# Side-chain swaps in a minibinder against Talaromyces orotate phosphoribosyltransferase

Target, orotate phosphoribosyltransferase from Talaromyces: MSPALAVDQDYKSSLLSLLVANNALAFGTFTLKSGRESPYFLTSSRLYTAPLLRQTSASFANVISAPPFVSVGGDGAITPNFDIVFGPAYKGIPECVGVVNELAVRDAIAGTSTWDNISYSFNRKEAKDHGEGGNIVGAPLKGKRVLIVDDVITAGTALREAVGIIQKEGGTVAGVVLLFDRQERVSDTERKSAIGAAERDLGGNIPIRAVLVFQDLIEKLGDKIGENEVRRLEEYRAKYGAE

Starting design, a 94-residue minibinder: NRALREAREEARRVLEEEGAYGALILAFILFREVSDDDELYRLLGELSAMLADFASDDDDDDDELGFDVDPDQEREVRRLADRILRLVRERERQ

This is the structural model for those sequences.
């Protein structure tokens, strides 16, 4: 019996409750840019208060402290499979810094050095010079294993751009962790989720995980949001759910 | 009731402080309190649809609403939001 005890399900419930309380997640009828009528809306634009940033950072840290982003030895010792946490501009910047800081705090509390060699980096959206020099702020990427953190992936374009930036700088993408997986198909013709399509398009060797998934809304908040909202979520999944 | 009044006051404050983005947050706040009021629920959905129609091409907001609305669009958003707030106030008195 390992999955339930190895992953503290309380962090998902805690994060979801905090997102609702701080108006970052709501249930209702929302028209998305895709034209879909969604029974919920999540915005990462409000994750800037100290409690919300800390809880978000802690939740990302929980995910990246477990396989496949670490290797766990026979004595339980953790060895990271990445060197750098990368946050694509602009929304990924607070996340990559917050996660690295959270890992440092965990080492300080435990008296360990598991994360001593982990750094952060992020990109600029506009070139600093005339096409020369890097658009990277933070640790250099050359020769490094890079873990991308970001909020939501809907079409995969932003992720592919981040992968391209890292590869151009001589880094290797070791994995991706997103705040939320909508678990809905990209389109009528692409029945995989954005995550599933991205994993396929990147060759299947880059693990992509999310802190929260659509199913968590039903499982963790179902008793708190009412039967009508649960029904709308279930109907949405039936209509648009990914394979 | 007291919860509905507090929600309306918060919704009005965010609308005043945050413009078109404030209208999105107004919807977040009010949907929680009006789930059993079909008229208000529908109007909040219409507000969301109006904001989606006005959305910008900013790629950082793949599934979020844009915030580069012109003055005429801002007035339309404000008008609908004000109507919603007035109806909420009427519900408070019942």
């Amino acid at each position: 019996m390992s999955p339930a005890l190895a992953v503290d399900q309380d962090y998902k419930s805690s994060l979801l409750s905090l997102l609702v309380a701080n108006n970052a997640l709501a249930f209702g009828t929302f028209t998305l840019k895709s034209g879909r009528e969604s029974p919920y809306f999540l915005t990462s634009s409000r994750l800037y208060t100290a409690p919300l940033l800390r809880q978000t950072s802690a939740s990302f840290a929980n995910v990246i402290s477990a396989p496949p982003f670490v290797s766990v030895g026979g004595d339980g010792a953790i060895t990271p499979n990445f060197d750098i946490v990368f946050g694509p501009a602009y929304k990924g910047i607070p996340e990559c810094v917050g996660v690295v800081n959270e890992l440092a705090v965990r080492d300080a509390i435990a008296g360990t050095s598991t994360w001593d060699n982990i750094s952060y980096s992020f990109n600029r959206k506009e070139a600093k010079d005339h096409g020369e020099g890097g658009n990277i702020v933070g640790a250099p990427l050359k020769g490094k294993r890079v873990l991308i953190v970001d909020d939501v992936i809907t079409a995969g374009t932003a992720l592919r751009e981040a992968v391209g930036i890292i590869q151009k700088e001589g880094g290797t993408v070791a994995g991706v962790v997103l705040l939320f997986d909508r678990q809905e198909r990209v389109s009528d013709t692409e029945r995989k989720s954005a995550i599933g399509a991205a994993e396929r398009d990147l060759g299947g060797n880059i693990p992509i995980r999310a802190v929260l998934v659509f199913q968590d809304l039903i499982e963790k908040l179902g008793d708190k949001i009412g039967e009508n909202e649960v029904r709308r979520l279930e109907e949405y999944r039936a209509k648009y759910g990914a394979e | 009731n007291r919860a509905l009044r507090e929600a309306r006051e918060e919704a009005r404050r965010v609308l005043e402080e945050e413009g078109a983005y404030g209208a999105l947050i107004l919807a977040f706040i009010l949907f929680r309190e009006v789930s059993d009021d079909d008229e208000l629920y529908r109007l909040l959905g219409e507000l969301s649809a109006m904001l989606a129609d006005f959305a910008s091409d900013d790629d950082d907001d793949d599934d979020e609403l844009g915030f580069d609305v012109d003055p005429d669009q801002e007035r339309e958003v404000r008008r609908l939001a004000d109507r919603i707030l007035r109806l909420v106030r009427e519900r408070e008195r019942q």

The site centred on the target's strands and loops from Asn23 to Lys33 and Phe41 to Arg46. The binder's second helix lay across it, flanked by the first and third helices and an acidic loop. All structures and outcomes here were computed rather than measured, and real binding may differ.

## Round 1

Y21I + F28M was predicted to improve binding, and both swaps were carried forward. On the binder's second helix, Ile21 kept the tyrosine's contact with target Ser45. Met28 lay against target Ala24, Leu25, Ala26, Phe30, Phe41 and Thr43, much as the phenylalanine had, while binder Ile29 took over the contact with target Asn23. Flexible methionine may fit this largely nonpolar patch better, though neither swap was tested alone.

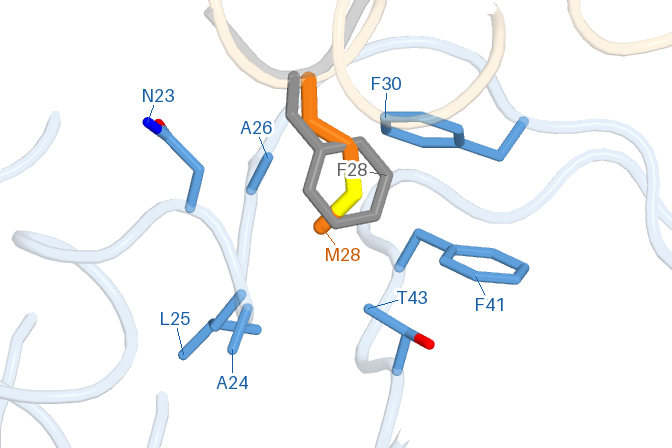
F28M among target Leu25, Phe30 and Phe41, with the old side chain gray, the new one orange and target residues blue. Each close-up shows one of several predicted models, with close polar atoms joined by dashes; the text goes by what most predictions agree on, which may be fewer bonds.

## Round 2

With G45R + D62W, predicted affinity rose sharply, and both swaps were kept. Binder Gly45, on the third helix, had only grazed the target, whereas Arg45 rested on target Thr29 and formed a salt bridge with Glu37. In the binder's loop, Trp62 replaced a loosely engaged aspartate and packed against target Lys33 and Phe41. Binder Asp36 also paired with target Arg232.

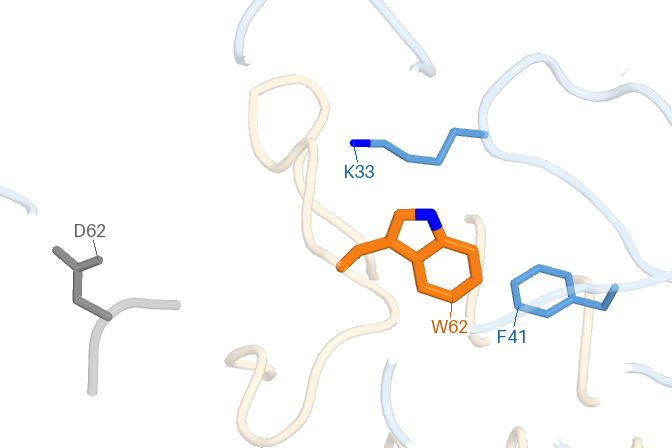
D62W near target Lys33 and Phe41, with the old binder laid onto the new pose.

## Round 3

A27G + F31L + W62H + D63R was predicted to bind far worse than the best design so far, and no reliable pose emerged. Binder Phe31 had covered target Gly28 to Phe30, and binder Trp62 and Asp63 had both touched target Phe41. Lost aromatic surface, a charge reversal or a helix-loosening glycine could each have contributed.

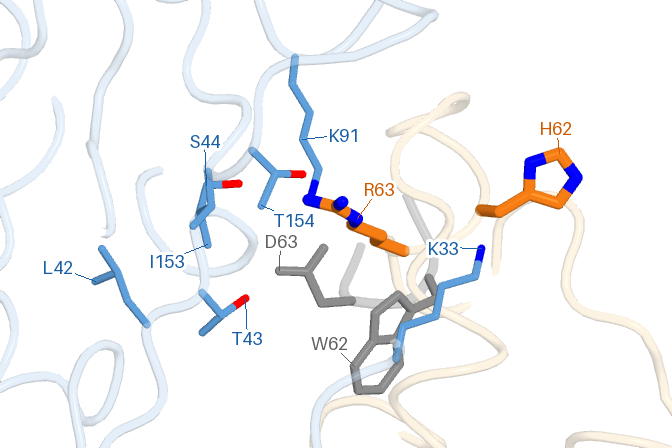
D63R and W62H near target Lys33, Thr43 and Lys91.

## Round 4

R45E + L65N lowered predicted affinity. Binder Glu45 still touched target Thr29 and hydrogen-bonded to it, but the salt bridge to target Glu37 was gone. Since binder position 65 had no persistent contact either way, placing an acid near another acid was the likelier cause.

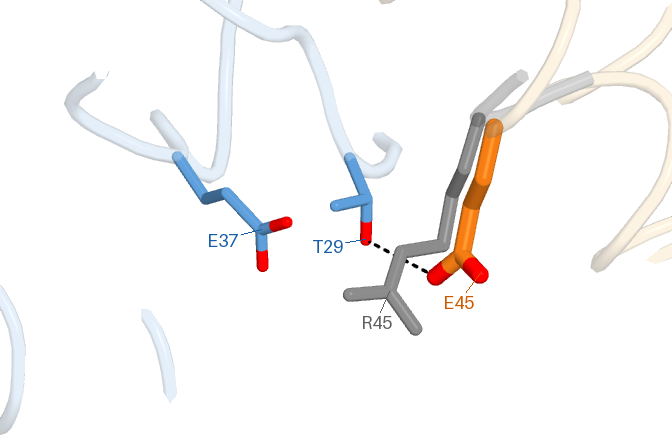
R45E beside target Thr29 and Glu37.

## Round 5

Predicted binding was essentially unchanged by E18D + A27L, which was not kept. On the binder's first helix, the shorter Asp18 lost the glutamate's salt bridge to target Arg46, while binder Leu27 only brushed target Phe30, as alanine had. That bridge may have been dispensable, or offset by a new one between binder Asp63 and target Lys91.

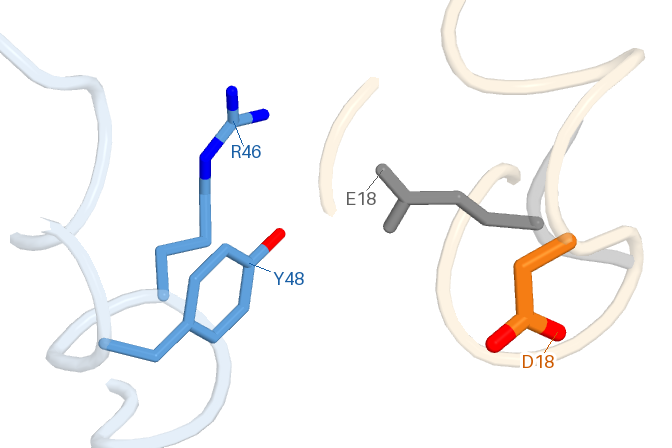
E18D near target Arg46 and Tyr48.

## Round 6

L24T + R32S was predicted to diminish binding. Binder Thr24 still met target Phe41, but a small polar side chain probably covers that ring less well than leucine. Binder position 32 was marginal before and after. The hydrogen bond from binder Glu10 to target Asn23 also disappeared, so the cause remained uncertain.

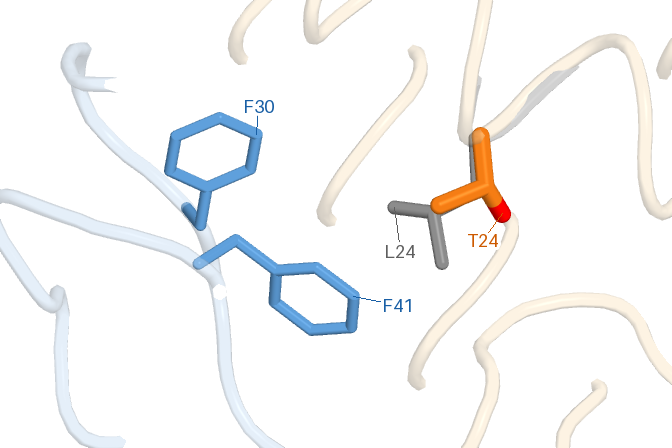
L24T beside target Phe30 and Phe41.

## Round 7

V14A + S35K + W62D + D63M was predicted to boost binding and became the best design so far. The restored binder Asp62 gave up tryptophan's packing on target Lys33 and Phe41 and made a backbone hydrogen bond to target Thr154. Binder Met63 merely skimmed target Phe41, losing the aspartate's backbone bond to Thr43, and binder positions 14 and 35 had no lasting contacts. These changes did not explain the gain, but suggested that Trp62 was not essential.

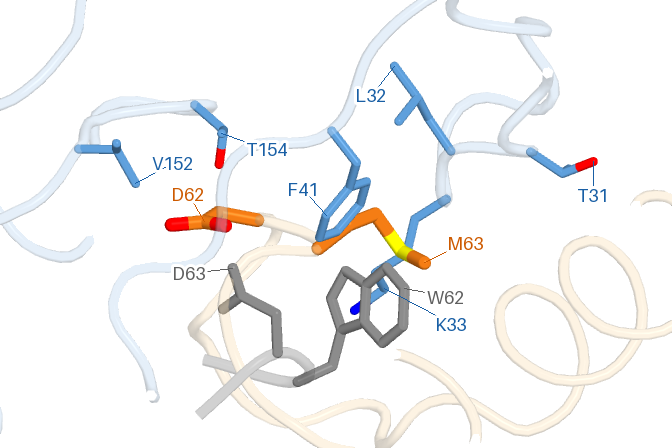
D63M and W62D near target Lys33, Phe41 and Thr154, with the old binder laid onto the new pose.

## Round 8

Predicted affinity fell steeply with F31Q + R32Q. Binder Gln31 still lay along target Gly28, Thr29 and Phe30 and added a hydrogen bond to the Thr29 backbone. Binder Gln32 reached target Ala26, where arginine had been peripheral. The new contacts apparently could not make up for losing the aromatic ring, the positive charge or both.

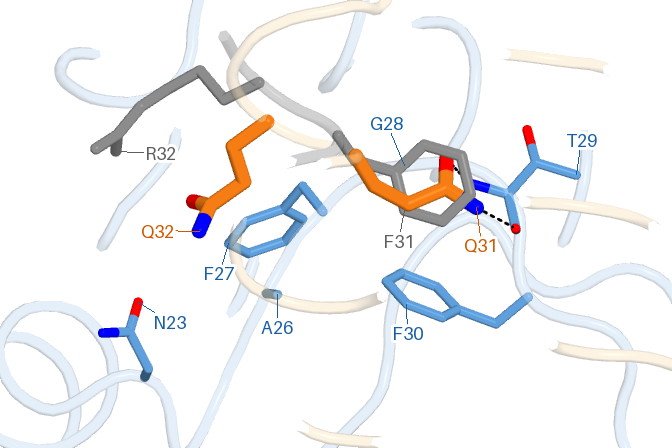
F31Q and R32Q along target Ala26 to Phe30.

## Round 9

E10F + Y41F was predicted to impair binding severely. Binder Phe10 lost the glutamate's hydrogen bond to target Asn23. On the binder's third helix, Phe41 kept its packing against target Thr29 but, lacking tyrosine's hydroxyl, lost the hydrogen bonds to that residue's side chain and backbone. Either loss could have mattered.

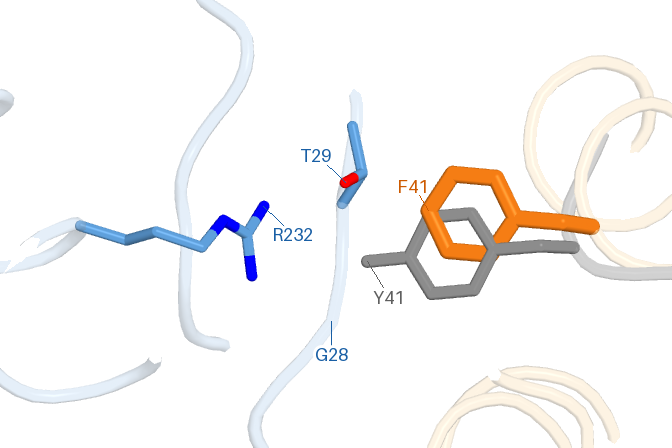
Y41F near target Gly28, Thr29 and Arg232.

## Round 10

E18Y + L24F + A49R + D62N was predicted to bind much worse. Binder Tyr18 traded the salt bridge with target Arg46 for a hydrogen bond to Tyr48, and binder Phe24 stayed on target Phe41. Binder Arg49, replacing a marginal alanine, gained target Thr31 and a bridge to Glu37, while binder Asn62 lost the bond to target Thr154. Crowding by the larger side chains was possible, but the contacts singled out no cause.

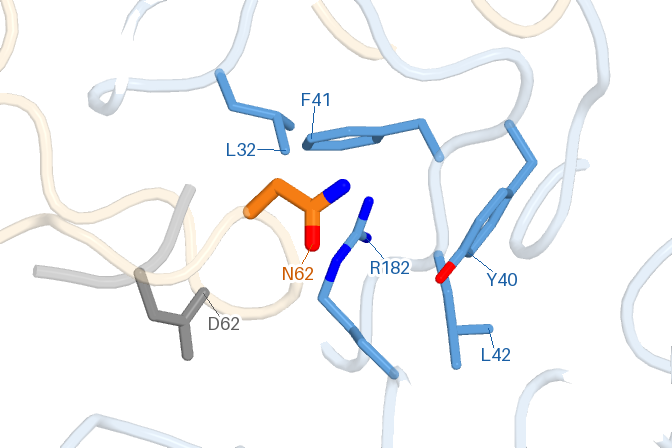
D62N near target Tyr40, Phe41 and Arg182, with the old binder laid onto the new pose.

## Round 11

D38E + E64D left predicted affinity about level and was set aside. Binder position 38 had no consistent contact. In the binder's loop, Asp64 replaced a weakly engaged glutamate, hydrogen-bonding to target Thr43 and pairing with Lys91. It also approached target Asp151, whose like charge may have cancelled the benefit.

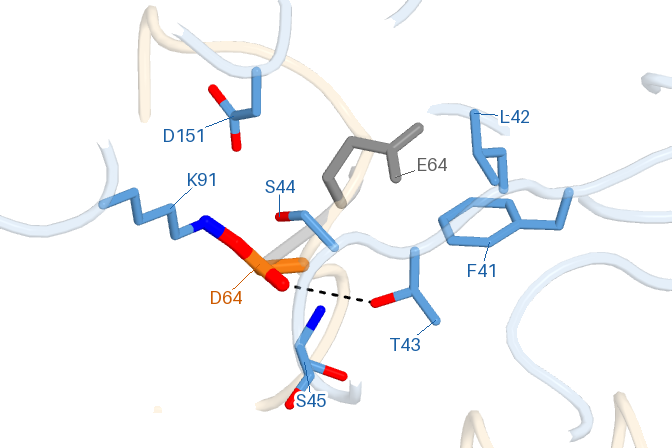
E64D near target Thr43, Lys91 and Asp151.

## Round 12

E6R + L26M made no appreciable difference to predicted binding and was not adopted. Neither position, on the binder's first and second helices respectively, held a stable contact with the target before or after, which probably explained why even a charge reversal was tolerated.

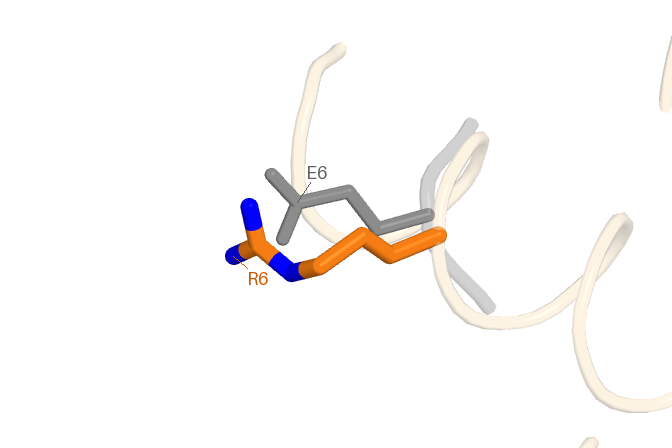
E6R, with no target residue close enough to be drawn.

## Round 13

Predicted affinity held steady with A27V + V69L, and neither swap was kept. Binder Val27 gained packing against target Phe30, while binder position 69 remained disengaged. Binder Asp62 picked up target Leu32 and Lys33 but neared the like charge of Glu184. The added contacts brought no evident net benefit.

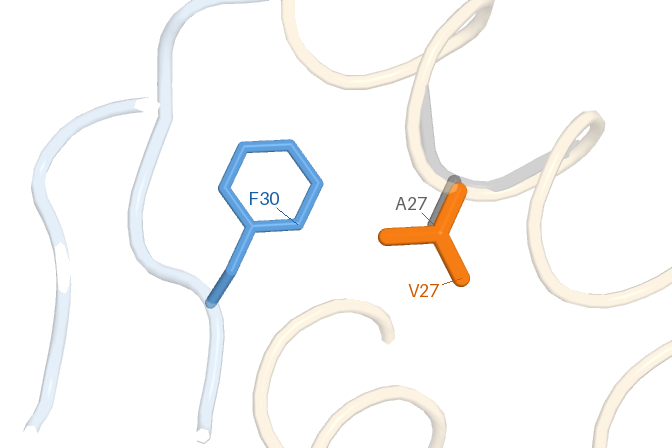
A27V beside target Phe30.

## Round 14

A27V + F31Q was predicted to bind worse. Binder Val27 again met target Phe30. Binder Gln31 touched that ring and bonded to the target's Thr29 backbone, but lost phenylalanine's packing on Gly28 and Thr29. Because A27V had been tolerated in round 13, the decline pointed to F31Q, suggesting that this stretch preferred a broad nonpolar face.

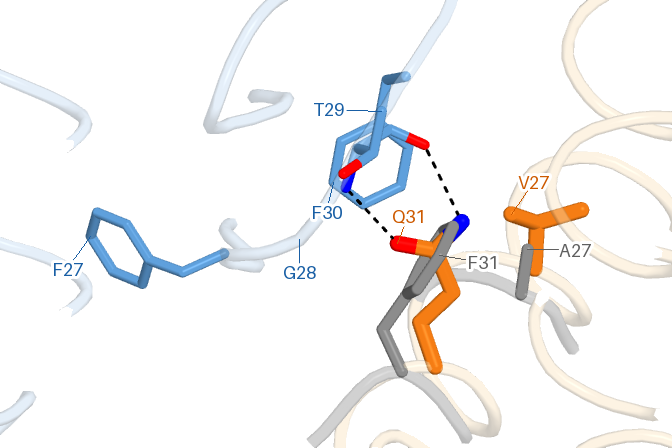
F31Q and A27V along target Phe27 to Phe30.

## Round 15

M28H + Y41I caused a large fall in predicted affinity and left no trustworthy pose. Polar histidine replaced binder Met28, which had occupied the patch around target Leu25, Phe30 and Phe41. Isoleucine could not supply the side-chain hydrogen bonding of binder Tyr41 to target Thr29. Either swap might have been responsible.

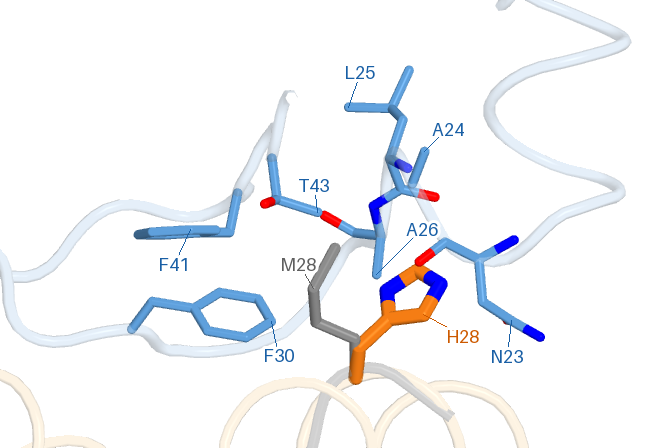
M28H near target Leu25, Phe30 and Phe41, with the variant laid onto the earlier design's pose.

## Round 16

M28I + E64D was predicted to diminish binding greatly. Binder Ile28 kept target Ala26, Phe30 and Thr43 and added Asn23, but lost Ala24, Leu25 and Phe41. Binder Asp64 bonded to target Thr43, Ser44 and Lys91. As E64D had been tolerated in round 11, the likelier cause was that short, branched isoleucine lacked methionine's reach.

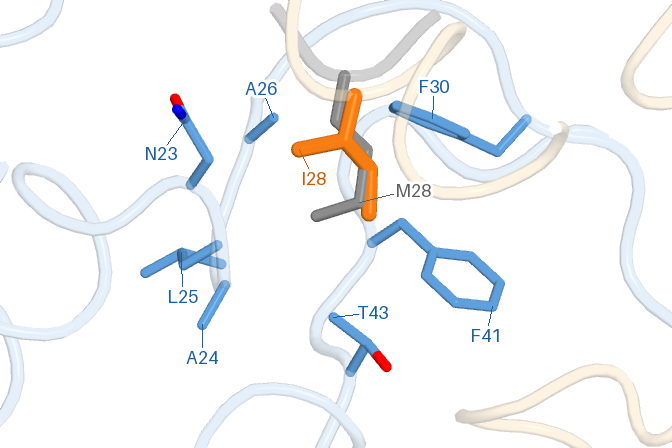
M28I among target Ala24, Leu25, Phe30 and Phe41.

## Round 17

Predicted affinity fell with R45G + E64D. Binder Gly45 scarcely reached target Thr29 and could not bridge to Glu37, while binder Asp64 hydrogen-bonded to target Thr43 and Ser44. Together with rounds 2 and 4, this supported a real contribution from binder Arg45 within the predictions.

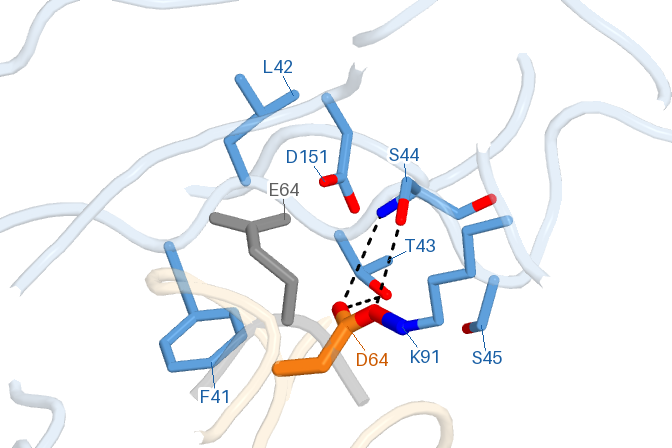
E64D near target Thr43, Ser44 and Lys91.

## Round 18

M28W + E64Y was predicted to impair binding heavily, and the complex could not be placed with confidence. Tryptophan may have been too bulky for the space binder Met28 had filled, although tyrosine at the loosely engaged binder position 64 could also have interfered.

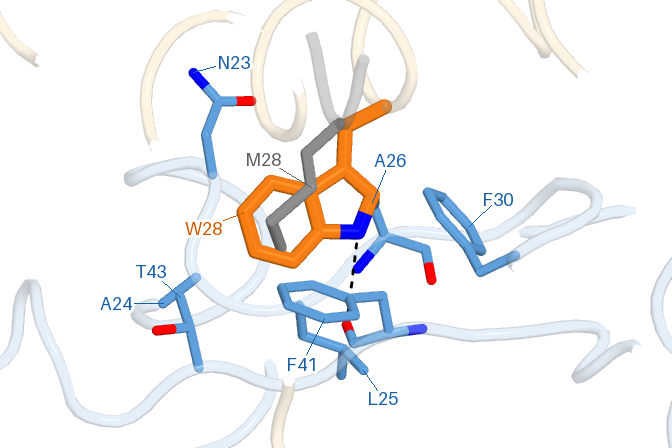
M28W near target Leu25, Phe30 and Phe41.

## The best design and the target's preferences

The round 7 design was the best overall and was predicted to bind far better than the start. It carried V14A + Y21I + F28M + S35K + G45R + D63M, with binder position 62 back at aspartate.

Final design: NRALREAREEARRALEEEGAIGALILAMILFREVKDDDELYRLLRELSAMLADFASDDDDDDMELGFDVDPDQEREVRRLADRILRLVRERERQ

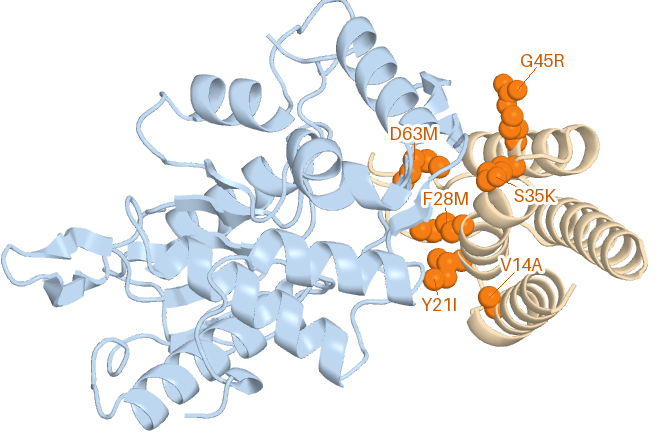
The final complex, with the target pale blue, the binder pale orange and side chains that differ from the start as orange spheres.

The predictions favored a nonpolar second helix on the binder, with flexible Met28 reaching target Leu25, Phe30 and Phe41, Leu24 beside it, and aromatic Phe31 over target Gly28 to Phe30. On the third helix, they favored Arg45, a long positive side chain opposite target Glu37. With less certainty, they also favored hydrogen bonding from binder Tyr41 to target Thr29 and from binder Glu10 to target Asn23.

Designs were predicted to bind worse when they carried a branched, polar or very bulky residue at binder position 28, glutamine at 31, or an acid or glycine at 45, although each came with another swap. Extra contacts at binder positions 27 and 64 brought no predicted gain, and new hydrogen bonds did not appear to make up for lost central packing.